The binder covers two neighbouring surfaces of a transthyretin-like family protein from Strongyloides stercoralis: a largely hydrophobic N-terminal helix, and a patch of strands and loops where basic and aromatic side chains mingle. It is a 77-residue minibinder, with two helices joined by an acidic loop.

Target sequence: MLLYKIIIIYLFFIFKITNAFFRRRYAIGVTGRFYCYGEPDNNVQVQLCRKNWRGKLITIGTERSDTYGNFELVGTKSLFTKMRPILKIIHYCDERNFRCHNVAFLPISKKAIYRGRRVKGLFNFGVVEILTLKDQKRVCISRRSFSRRRRQGKAE

Starting binder sequence: DEELELVELLIEIVKKLIKKAKKKIKKMIKKADENGDDDDDLDDEIGMMMKVYRMLVKQYRYLQAVKEEIERRERQQ

Structure prediction before any mutation:
């Protein structure tokens, strides 16, 4: 009796380990409309990101809002690990300093994540008033940073 | 008796696999840090090996509990 249970659990364990060595293809699709002070915001950059094992954000796709504030973004990625997507929003809503932008994040619903190469639809965030997004971070370019335009950097 | 021998063999196998996984993860992290860039494929592979490591540790704990139960039952004979 106990020997039989040991064997079954070990076989199940082997099966789970084996599955960890196969990449799974994910497709993610989102759409929405950005507002700033109740008006469409056409100056929003939207990045589809995933969290890696260290928690760092890796960009899968990038789009900008259109004249009506709308965006559509579809991204695909093959991963060994679980897909942990998040939407990164880069905007200038209520920003008076041309050297600065603001960054906000929107969680992505599991409904937006599909297995395979293609999405079956786009998850609609609806109207997103940028001013209501929590935990925004302001990022500014210093004069020193700006003058180092010609550096021998690594490409991202 | 056969059960205990099997469990002890499985414990040793899983223990060796844990050591190999730790060593590989350490090498992969070192390579990622030395490259100084965002190698998304290497990062995903590290995440995979971390998952495998956690699964192995969980199995090791399970097998230790099974061994203790078998030893308890044999003491009652």
């Amino acid at each position: 009796m106990l020997l039989y249970k040991i064997i079954i659990i070990y076989l199940f364990f082997i099966f789970k380990i084996t599955n960890a060595f196969f990449r799974r293809r994910y497709a993610i699709g989102v759409t929405g409309r950005f507002y700033c002070y109740g008006e469409p915001d056409n100056n929003v950059q939207v990045q589809l990101c995933r969290k890696n094992w260290r928690g760092k954000l890796i960009t899968i796709g990038t789009e900008r809002s259109d004249t009506y504030g709308n965006f559509e973004l579809v991204g695909t990625k093959s991963l060994f690990t679980k897909m942990r997507p998040i939407l990164k929003i880069i905007h200038y809503c209520d920003e008076r300093n041309f050297r600065c932008h603001n960054v906000a994040f929107l969680p992505i619903s599991k409904k937006a994540i599909y297995r395979g190469r293609r999405v079956k639809g786009l998850f609609n965030f609806g109207v997103v008033e940028i001013l209501t997004l929590k935990d925004q971070k302001r990022v500014c370019i210093s004069r020193r940073s700006f003058s180092r335009r010609r550096r021998q950097g690594k490409a991202e | 008796d056969e059960e205990l021998e099997l469990v002890e063999l499985l414990i040793e196998i899983v223990k060796k696999l844990i050591k190999k996984a730790k060593k590989k993860i350490k090498k992969m992290i070192k390579k990622a840090d030395e490259n100084g860039d965002d190698d998304d494929d290497l990062d995903d592979e590290i995440g995979m090996m971390m998952k495998v490591y956690r699964m192995l540790v969980k199995q090791y704990r399970y097998l230790q509990a099974v061994k203790e139960e078998i030893e308890r039952r044999e003491r009652q004979q």

All structures and changes in binding here come from computation, not measurement. Substitutions are always in the binder, and each variant is compared with the parent sequence, the best design up to that point.

Problem: Weaker or stronger: the binder with p.Asp38Tyr/p.Asp43Leu? Asp38, in the loop, grazes target Lys56. Asp43, early in the second helix, hydrogen-bonds to and rests against target Asn52 and Trp53.

Solution: Much weaker, by prediction, with no reliable bound arrangement. Leucine's side chain cannot hydrogen-bond, and two negative charges vanish beside a basic patch, but either substitution could be responsible.

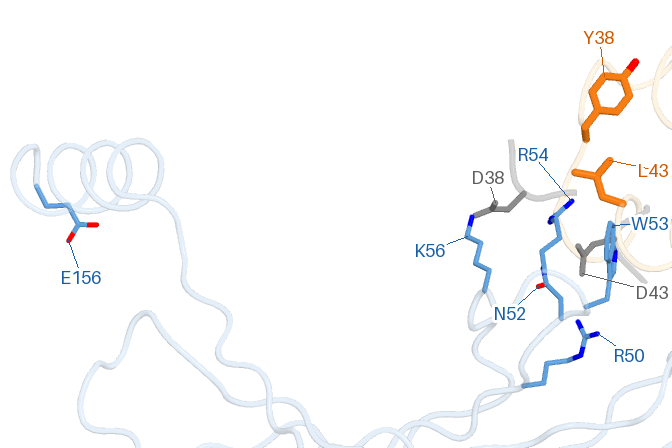
The p.Asp38Tyr/p.Asp43Leu sites, with old side chains in gray, new ones in orange, and target residues including Asn52, Trp53 and Lys56 in blue. Throughout, dashed lines are the polar contacts of just the one model drawn; the text follows the consensus of the predictions, so the two can differ.

Problem: What happens to binding when the binder carries p.Leu6Thr/p.Leu56Phe? Leu6, in the first helix, touches target Leu3, and Leu56, in the second, touches target Phe13.

Solution: Binding probably stays level. Both contacts survive, Phe56 also reaches target Ile17, and binder Asp37 gains a salt bridge to target Lys56. Small gains and losses may cancel. The parent sequence is kept.

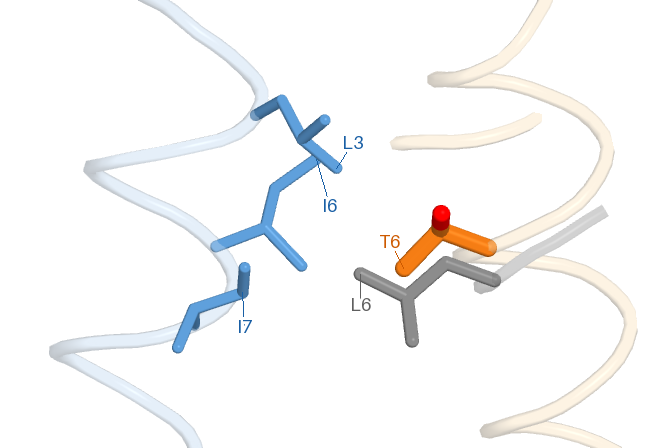
The p.Leu6Thr site with target Leu3, Ile6 and Ile7.

Problem: Does p.Glu3Asp/p.Leu10Ile/p.Glu45Asp sacrifice binding strength? Glu3 lies against target Leu2 and Leu3, hydrogen-bonding to the latter's backbone. Leu10 meets target Tyr10, while Glu45 pairs with target Arg23 and leans on Phe80.

Solution: Yes, a great deal of predicted strength is lost, and no convincing complex emerges. Aspartate has less reach than glutamate, and both it and isoleucine suit helices less well than the residues they replace, so these conservative changes may add up.

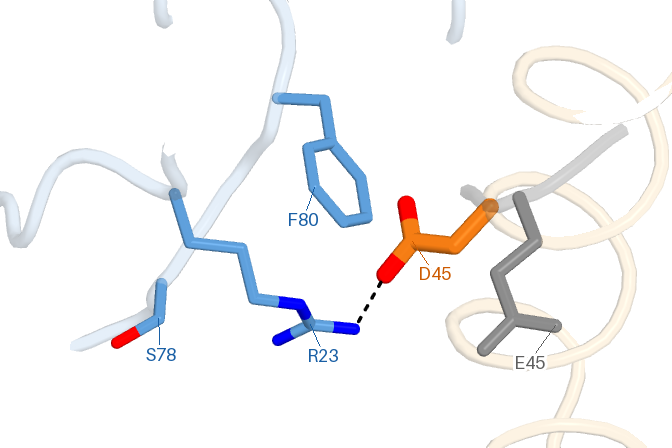
The p.Glu45Asp site with target Arg23, Ser78 and Phe80.

Problem: Weaker or stronger: the binder with p.Leu10Phe? Leu10, in the first helix, contacts only target Tyr10.

Solution: Stronger, the prediction says. Phe10 touches both Ile6 and Tyr10 of the target, and binder Leu6 picks up target Ile7, although binder Ile70 loses target Leu2. The broad ring likely covers more of the hydrophobic helix face. This becomes the parent sequence.

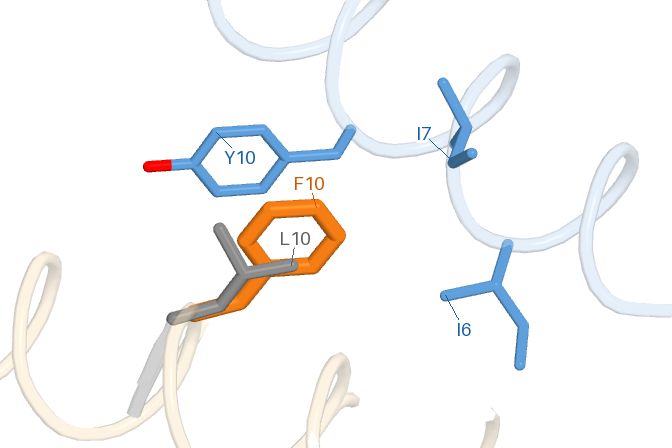
The p.Leu10Phe site with target Ile6, Ile7 and Tyr10.

Problem: What happens to binding with p.Glu45Ala/p.Val52Ala/p.Gln59Asn? Along the second helix, Glu45 engages target Arg23 and Phe80, Val52 meets target Phe21, and Gln59 meets target Phe13.

Solution: Binding probably deteriorates. Asn59 still reaches target Phe13, but Ala45 forfeits the salt bridge and only skims target Phe80, while Ala52 leaves target Phe21 and merely brushes Ile17. The shorter side chains seem to leave the interface underfilled.

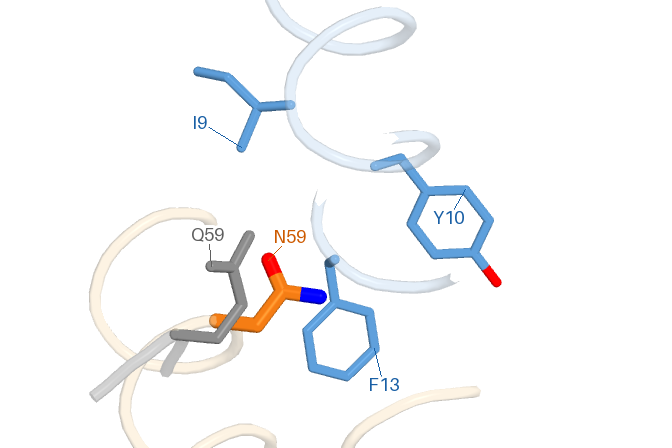
The p.Gln59Asn site with target Ile9, Tyr10 and Phe13.

Problem: Does p.Phe10Leu/p.Asp43Leu/p.Arg73Tyr sacrifice binding strength? Phe10 covers target Ile6 and Tyr10, Asp43 hydrogen-bonds to target Asn52 and Trp53, and Arg73 grazes target Met1.

Solution: Yes, the predicted loss is large, and the binder finds no dependable position. Leu10 undoes the earlier gain, yet the starting design docks with it. Suspicion falls on Leu43, now shared by two such collapses and perhaps too bulky for its polar niche, though it is never tested alone.

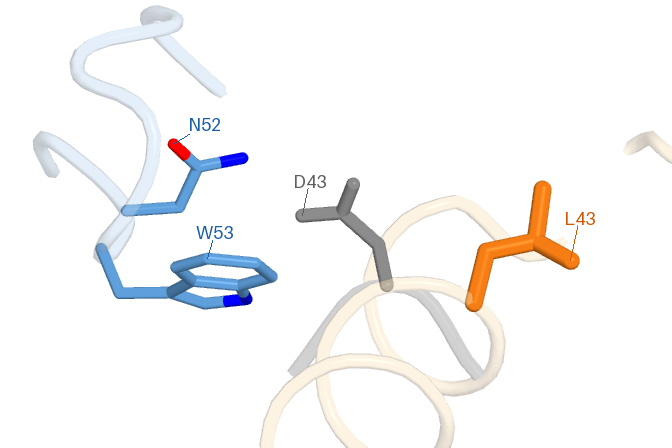
The p.Asp43Leu site with target Asn52 and Trp53.

Problem: Weaker or stronger: the binder with p.Glu3Leu/p.Met55Tyr? Glu3 hydrogen-bonds to the backbone of target Leu3 and touches Leu3 and Ile6. Met55 lies on target Lys16 and Ile17.

Solution: Far weaker, as modelled. Binder Leu3 touches target Leu2 and Ile6 without the hydrogen bond, and Tyr55 adds target Phe13. Meanwhile binder Val7 and Phe10 lose target Ile6, and binder Leu6 loses target Ile7. The new side chains may shift the helices out of their close fit.

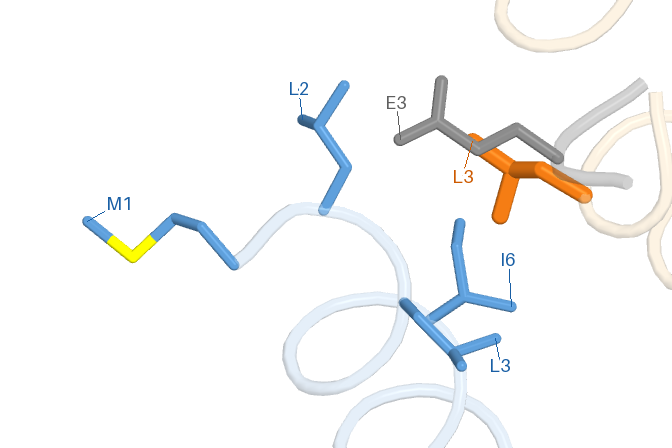
The p.Glu3Leu site with target Met1, Leu2, Leu3 and Ile6.

Problem: What happens to binding with p.Asp33Lys? Asp33, late in the first helix, makes only glancing contact with target Arg54.

Solution: Binding probably stays level. Lys33 has no lasting contact with the target, so the reversed charge can presumably point into solvent. The parent sequence keeps Asp33.

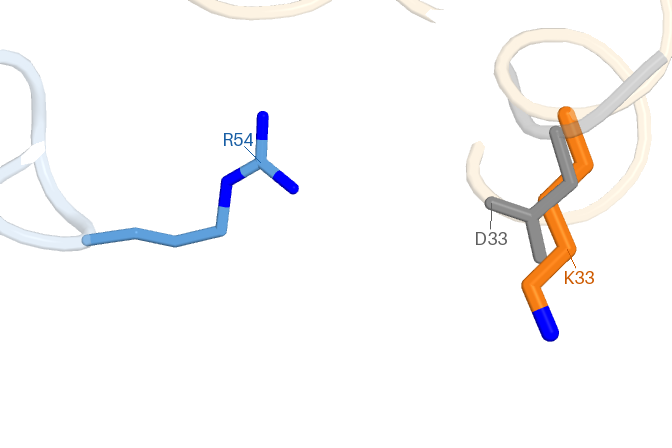
The p.Asp33Lys site with target Arg54.

Problem: Does p.Asp41Leu/p.Asp44Asn/p.Gly47Ser sacrifice binding strength? Asp41 brushes target Arg23, and Gly47 brushes target Trp53 and Thr81. Asp44 nestles against target Leu79 and Phe80, hydrogen-bonding to the backbone of Phe80 and Thr81 and to the Thr81 side chain.

Solution: Yes, predicted strength falls sharply, leaving no trustworthy complex. Asparagine may be a poorer partner than a charged carboxylate for that target loop, though crowding by Ser47 or the loss of Asp41 could also contribute.

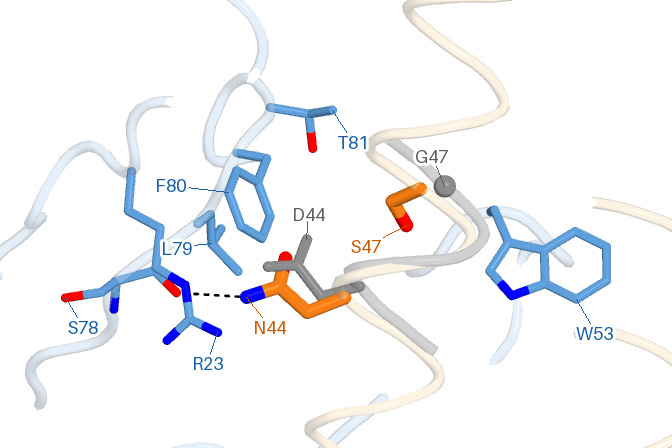
The p.Asp44Asn/p.Gly47Ser sites with target Trp53, Leu79, Phe80 and Thr81.

Problem: Weaker or stronger: the binder with p.Glu3Lys/p.Phe10Met/p.Arg73Lys? Glu3 contacts target Leu3, including its backbone, and Ile6. Phe10 covers target Ile6 and Tyr10, and Arg73 skims target Met1.

Solution: Neither, according to the prediction. Met10 keeps both partners, suggesting that a long, flexible side chain can stand in for the ring. Lys73 still skims target Met1, and Lys3 touches target Leu3 without the hydrogen bond, which therefore looks dispensable. The parent sequence stands.

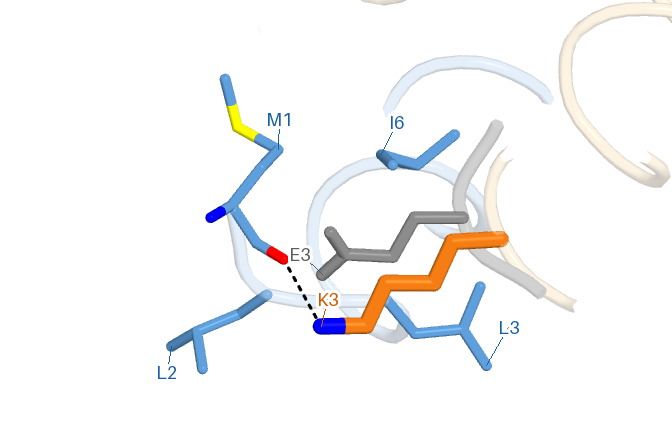
The p.Glu3Lys site with target Met1, Leu2, Leu3 and Ile6.

Problem: What happens to binding with p.Asp43Pro/p.Asp44Ala/p.Leu56Val? The aspartates hydrogen-bond to target Asn52 and Trp53, and to target Phe80 and Thr81, respectively. Leu56 touches target Phe13.

Solution: Binding probably deteriorates severely, and no bound arrangement is credible. Two adjacent carboxylates disappear together and proline may distort the helix, so the binder plausibly loses its hold on the target's loops.

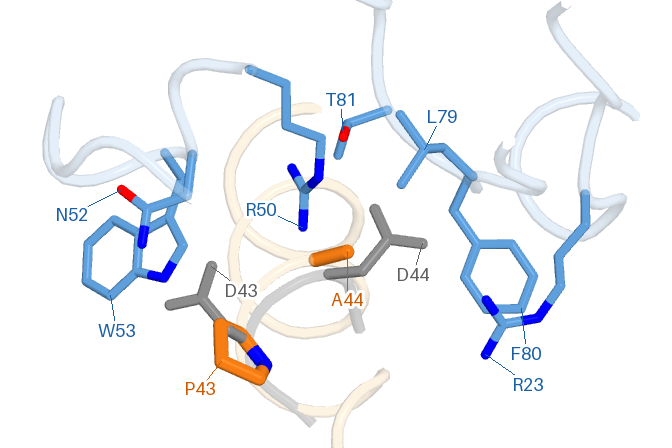
The p.Asp43Pro/p.Asp44Ala variant laid onto the earlier design's pose, with target Asn52, Trp53, Phe80 and Thr81.

Problem: Does p.Glu2Phe/p.Asp44Leu/p.Ile70Asp sacrifice binding strength? Glu2 and Ile70 lightly touch target Leu3 and Ile6, respectively, while Asp44 hydrogen-bonds to the target loop at Phe80 and Thr81.

Solution: Yes, the computed loss is large, and the binder cannot be placed reliably. Asparagine, alanine and leucine at position 44 have each accompanied this result. None comes alone, but the pattern suggests that the loop needs the carboxylate.

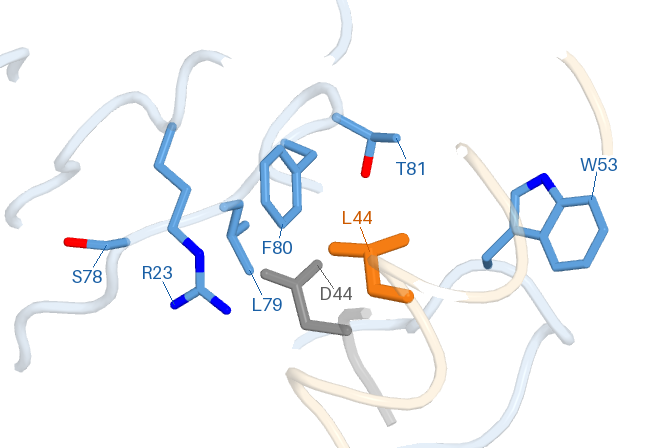
The p.Asp44Leu site with target Leu79, Phe80 and Thr81.

Problem: Weaker or stronger: the binder with p.Glu2Ile/p.Lys58Glu/p.Gln59Leu? Glu2 grazes target Leu3, Lys58 has no regular partner, and Gln59 rests on target Phe13.

Solution: Stronger, by prediction. Leu59 spans target Tyr10 and Phe13, Glu58 also reaches Phe13, and Ile2 makes no lasting contact. Binder Val52 gains target Ile17, and binder Leu56 moves from Phe13 to Ile17. Leucine between aromatic rings is an appealing explanation, but the credit is shared. All three substitutions enter the parent sequence.

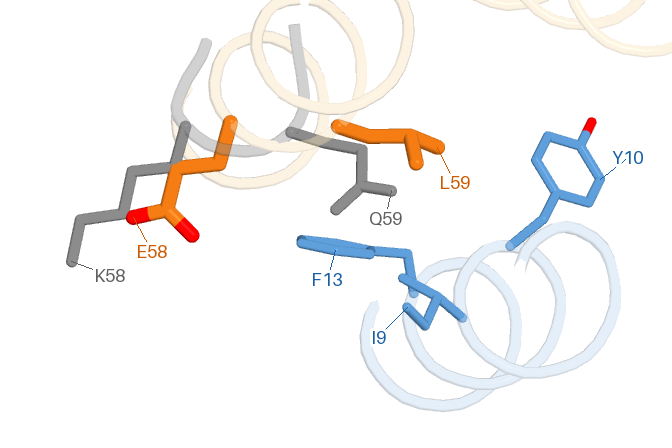
The p.Lys58Glu/p.Gln59Leu sites with target Ile9, Tyr10 and Phe13.

Problem: What happens to binding with p.Met50Ile/p.Val66Leu? Both sit in the second helix, where Met50 has no steady target contact and Val66 touches target Ile6.

Solution: Binding probably improves. Ile50 settles against target Trp53, Leu66 extends over target Lys5, Ile6 and Ile9, and binder Asp43 gains a salt bridge to target Arg50. A few other contacts slip, but added nonpolar coverage of both surfaces likely outweighs them. Both substitutions are carried forward.

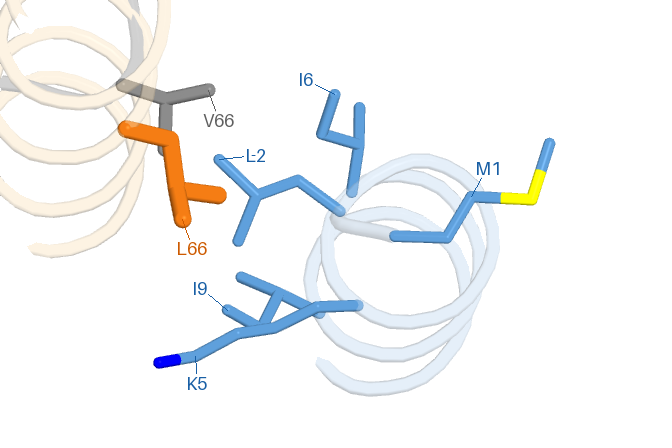
The p.Val66Leu site with target Leu2, Lys5, Ile6 and Ile9.

Problem: Does p.Asp41Glu/p.Lys51Asn/p.Met55Asp sacrifice binding strength? Asp41 now pairs with target Arg23, Lys51 sits near the like charge of target Arg24, and Met55 lies on target Lys16 and Ile17.

Solution: No, predicted strength improves. Glu41 keeps the salt bridge, Asn51 just brushes target Thr81, and Asp55 retains both neighbours while forming a salt bridge with target Lys16. Removing a repulsion and adding an attraction plausibly work together. All three join the parent sequence.

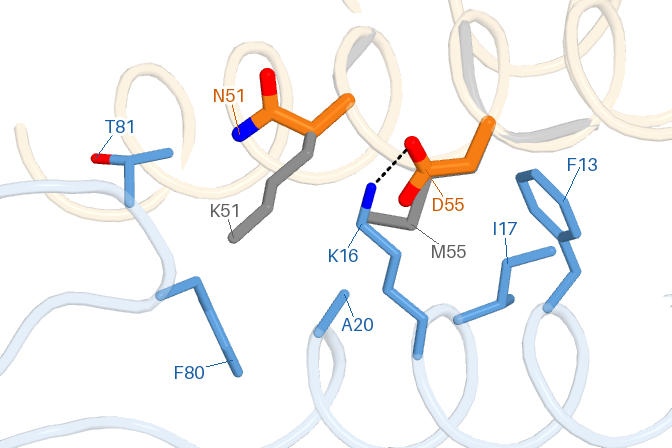
The p.Lys51Asn/p.Met55Asp sites with target Lys16, Ile17 and Thr81.

Problem: Weaker or stronger: the binder with p.Leu6Met/p.Asp43Ala/p.Leu66Phe? Leu6 touches target Ile6 and Ile7, and Leu66 touches target Lys5 and Ile6. Asp43 pairs with target Arg50, hydrogen-bonds to Asn52 and Trp53, and contacts Ile58.

Solution: Neither, as modelled. Met6 meets target Leu3 and Ile7, Phe66 adds target Leu2 and Ile9, and Ala43 keeps only its packing against target Asn52. Extra coverage may offset the lost polar bonds. Asp43 is thus replaceable here, hinting that the trouble with leucine or proline, if they are to blame, concerns shape. The parent sequence is unchanged.

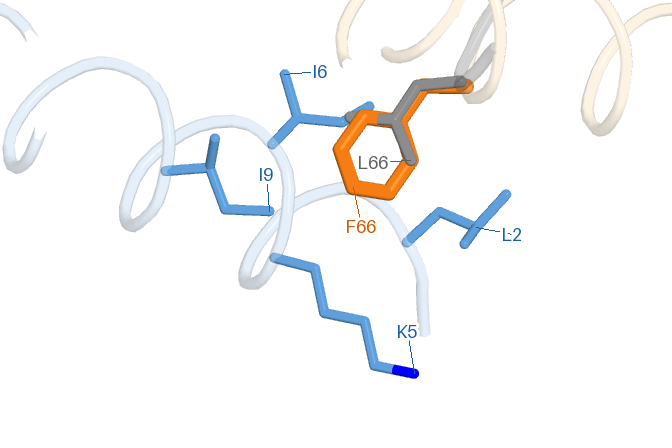
The p.Leu66Phe site with target Leu2, Lys5, Ile6 and Ile9.

The best design overall carries p.Glu2Ile/p.Leu10Phe/p.Asp41Glu/p.Met50Ile/p.Lys51Asn/p.Met55Asp/p.Lys58Glu/p.Gln59Leu/p.Val66Leu. It is predicted to bind far better than the starting design, with a confidently modelled interface.

Final binder sequence: DIELELVELFIEIVKKLIKKAKKKIKKMIKKADENGDDDDELDDEIGMMINVYRDLVELYRYLQALKEEIERRERQQ

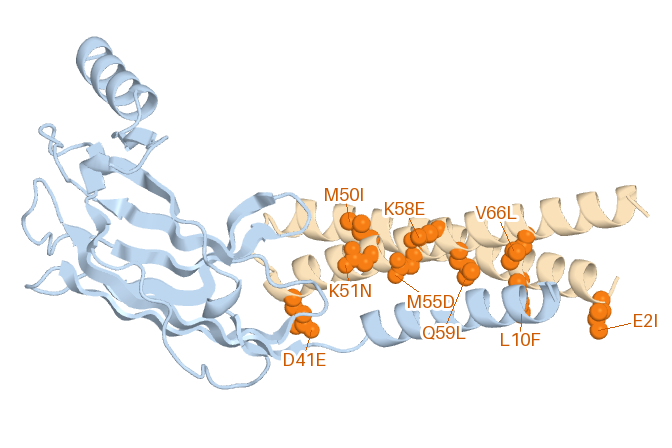
The whole final complex, with the target pale blue, the binder pale orange, and side chains that differ from the start as orange spheres.

Along the target's helix, the predictions favor generous hydrophobic coverage. Binder position 10 suits phenylalanine, or possibly methionine, against target Ile6 and Tyr10, and p.Leu10Phe is the only gain traced to a single substitution. Leu59 and Leu66 cover the target from Lys5 to Phe13, while Met48, Val52 and Leu56 continue across target Ile17, Ala20 and Phe21. Binder Ile29, Ile46 and Ile50 surround target Trp53.

At the basic and polar sites, the predictions favor acids: Asp44 at the target's Phe80 and Thr81 loop, Asp40 and Asp43 near target Arg50, Glu41 at target Arg23, and Asp55 at target Lys16. Position 43 can also take alanine, and position 51 appears better uncharged.

The changes to avoid, each judged only in combination, are replacing Asp44, putting leucine or proline at 43, shortening Glu45 or Val52, and pairing leucine at 3 with tyrosine at 55.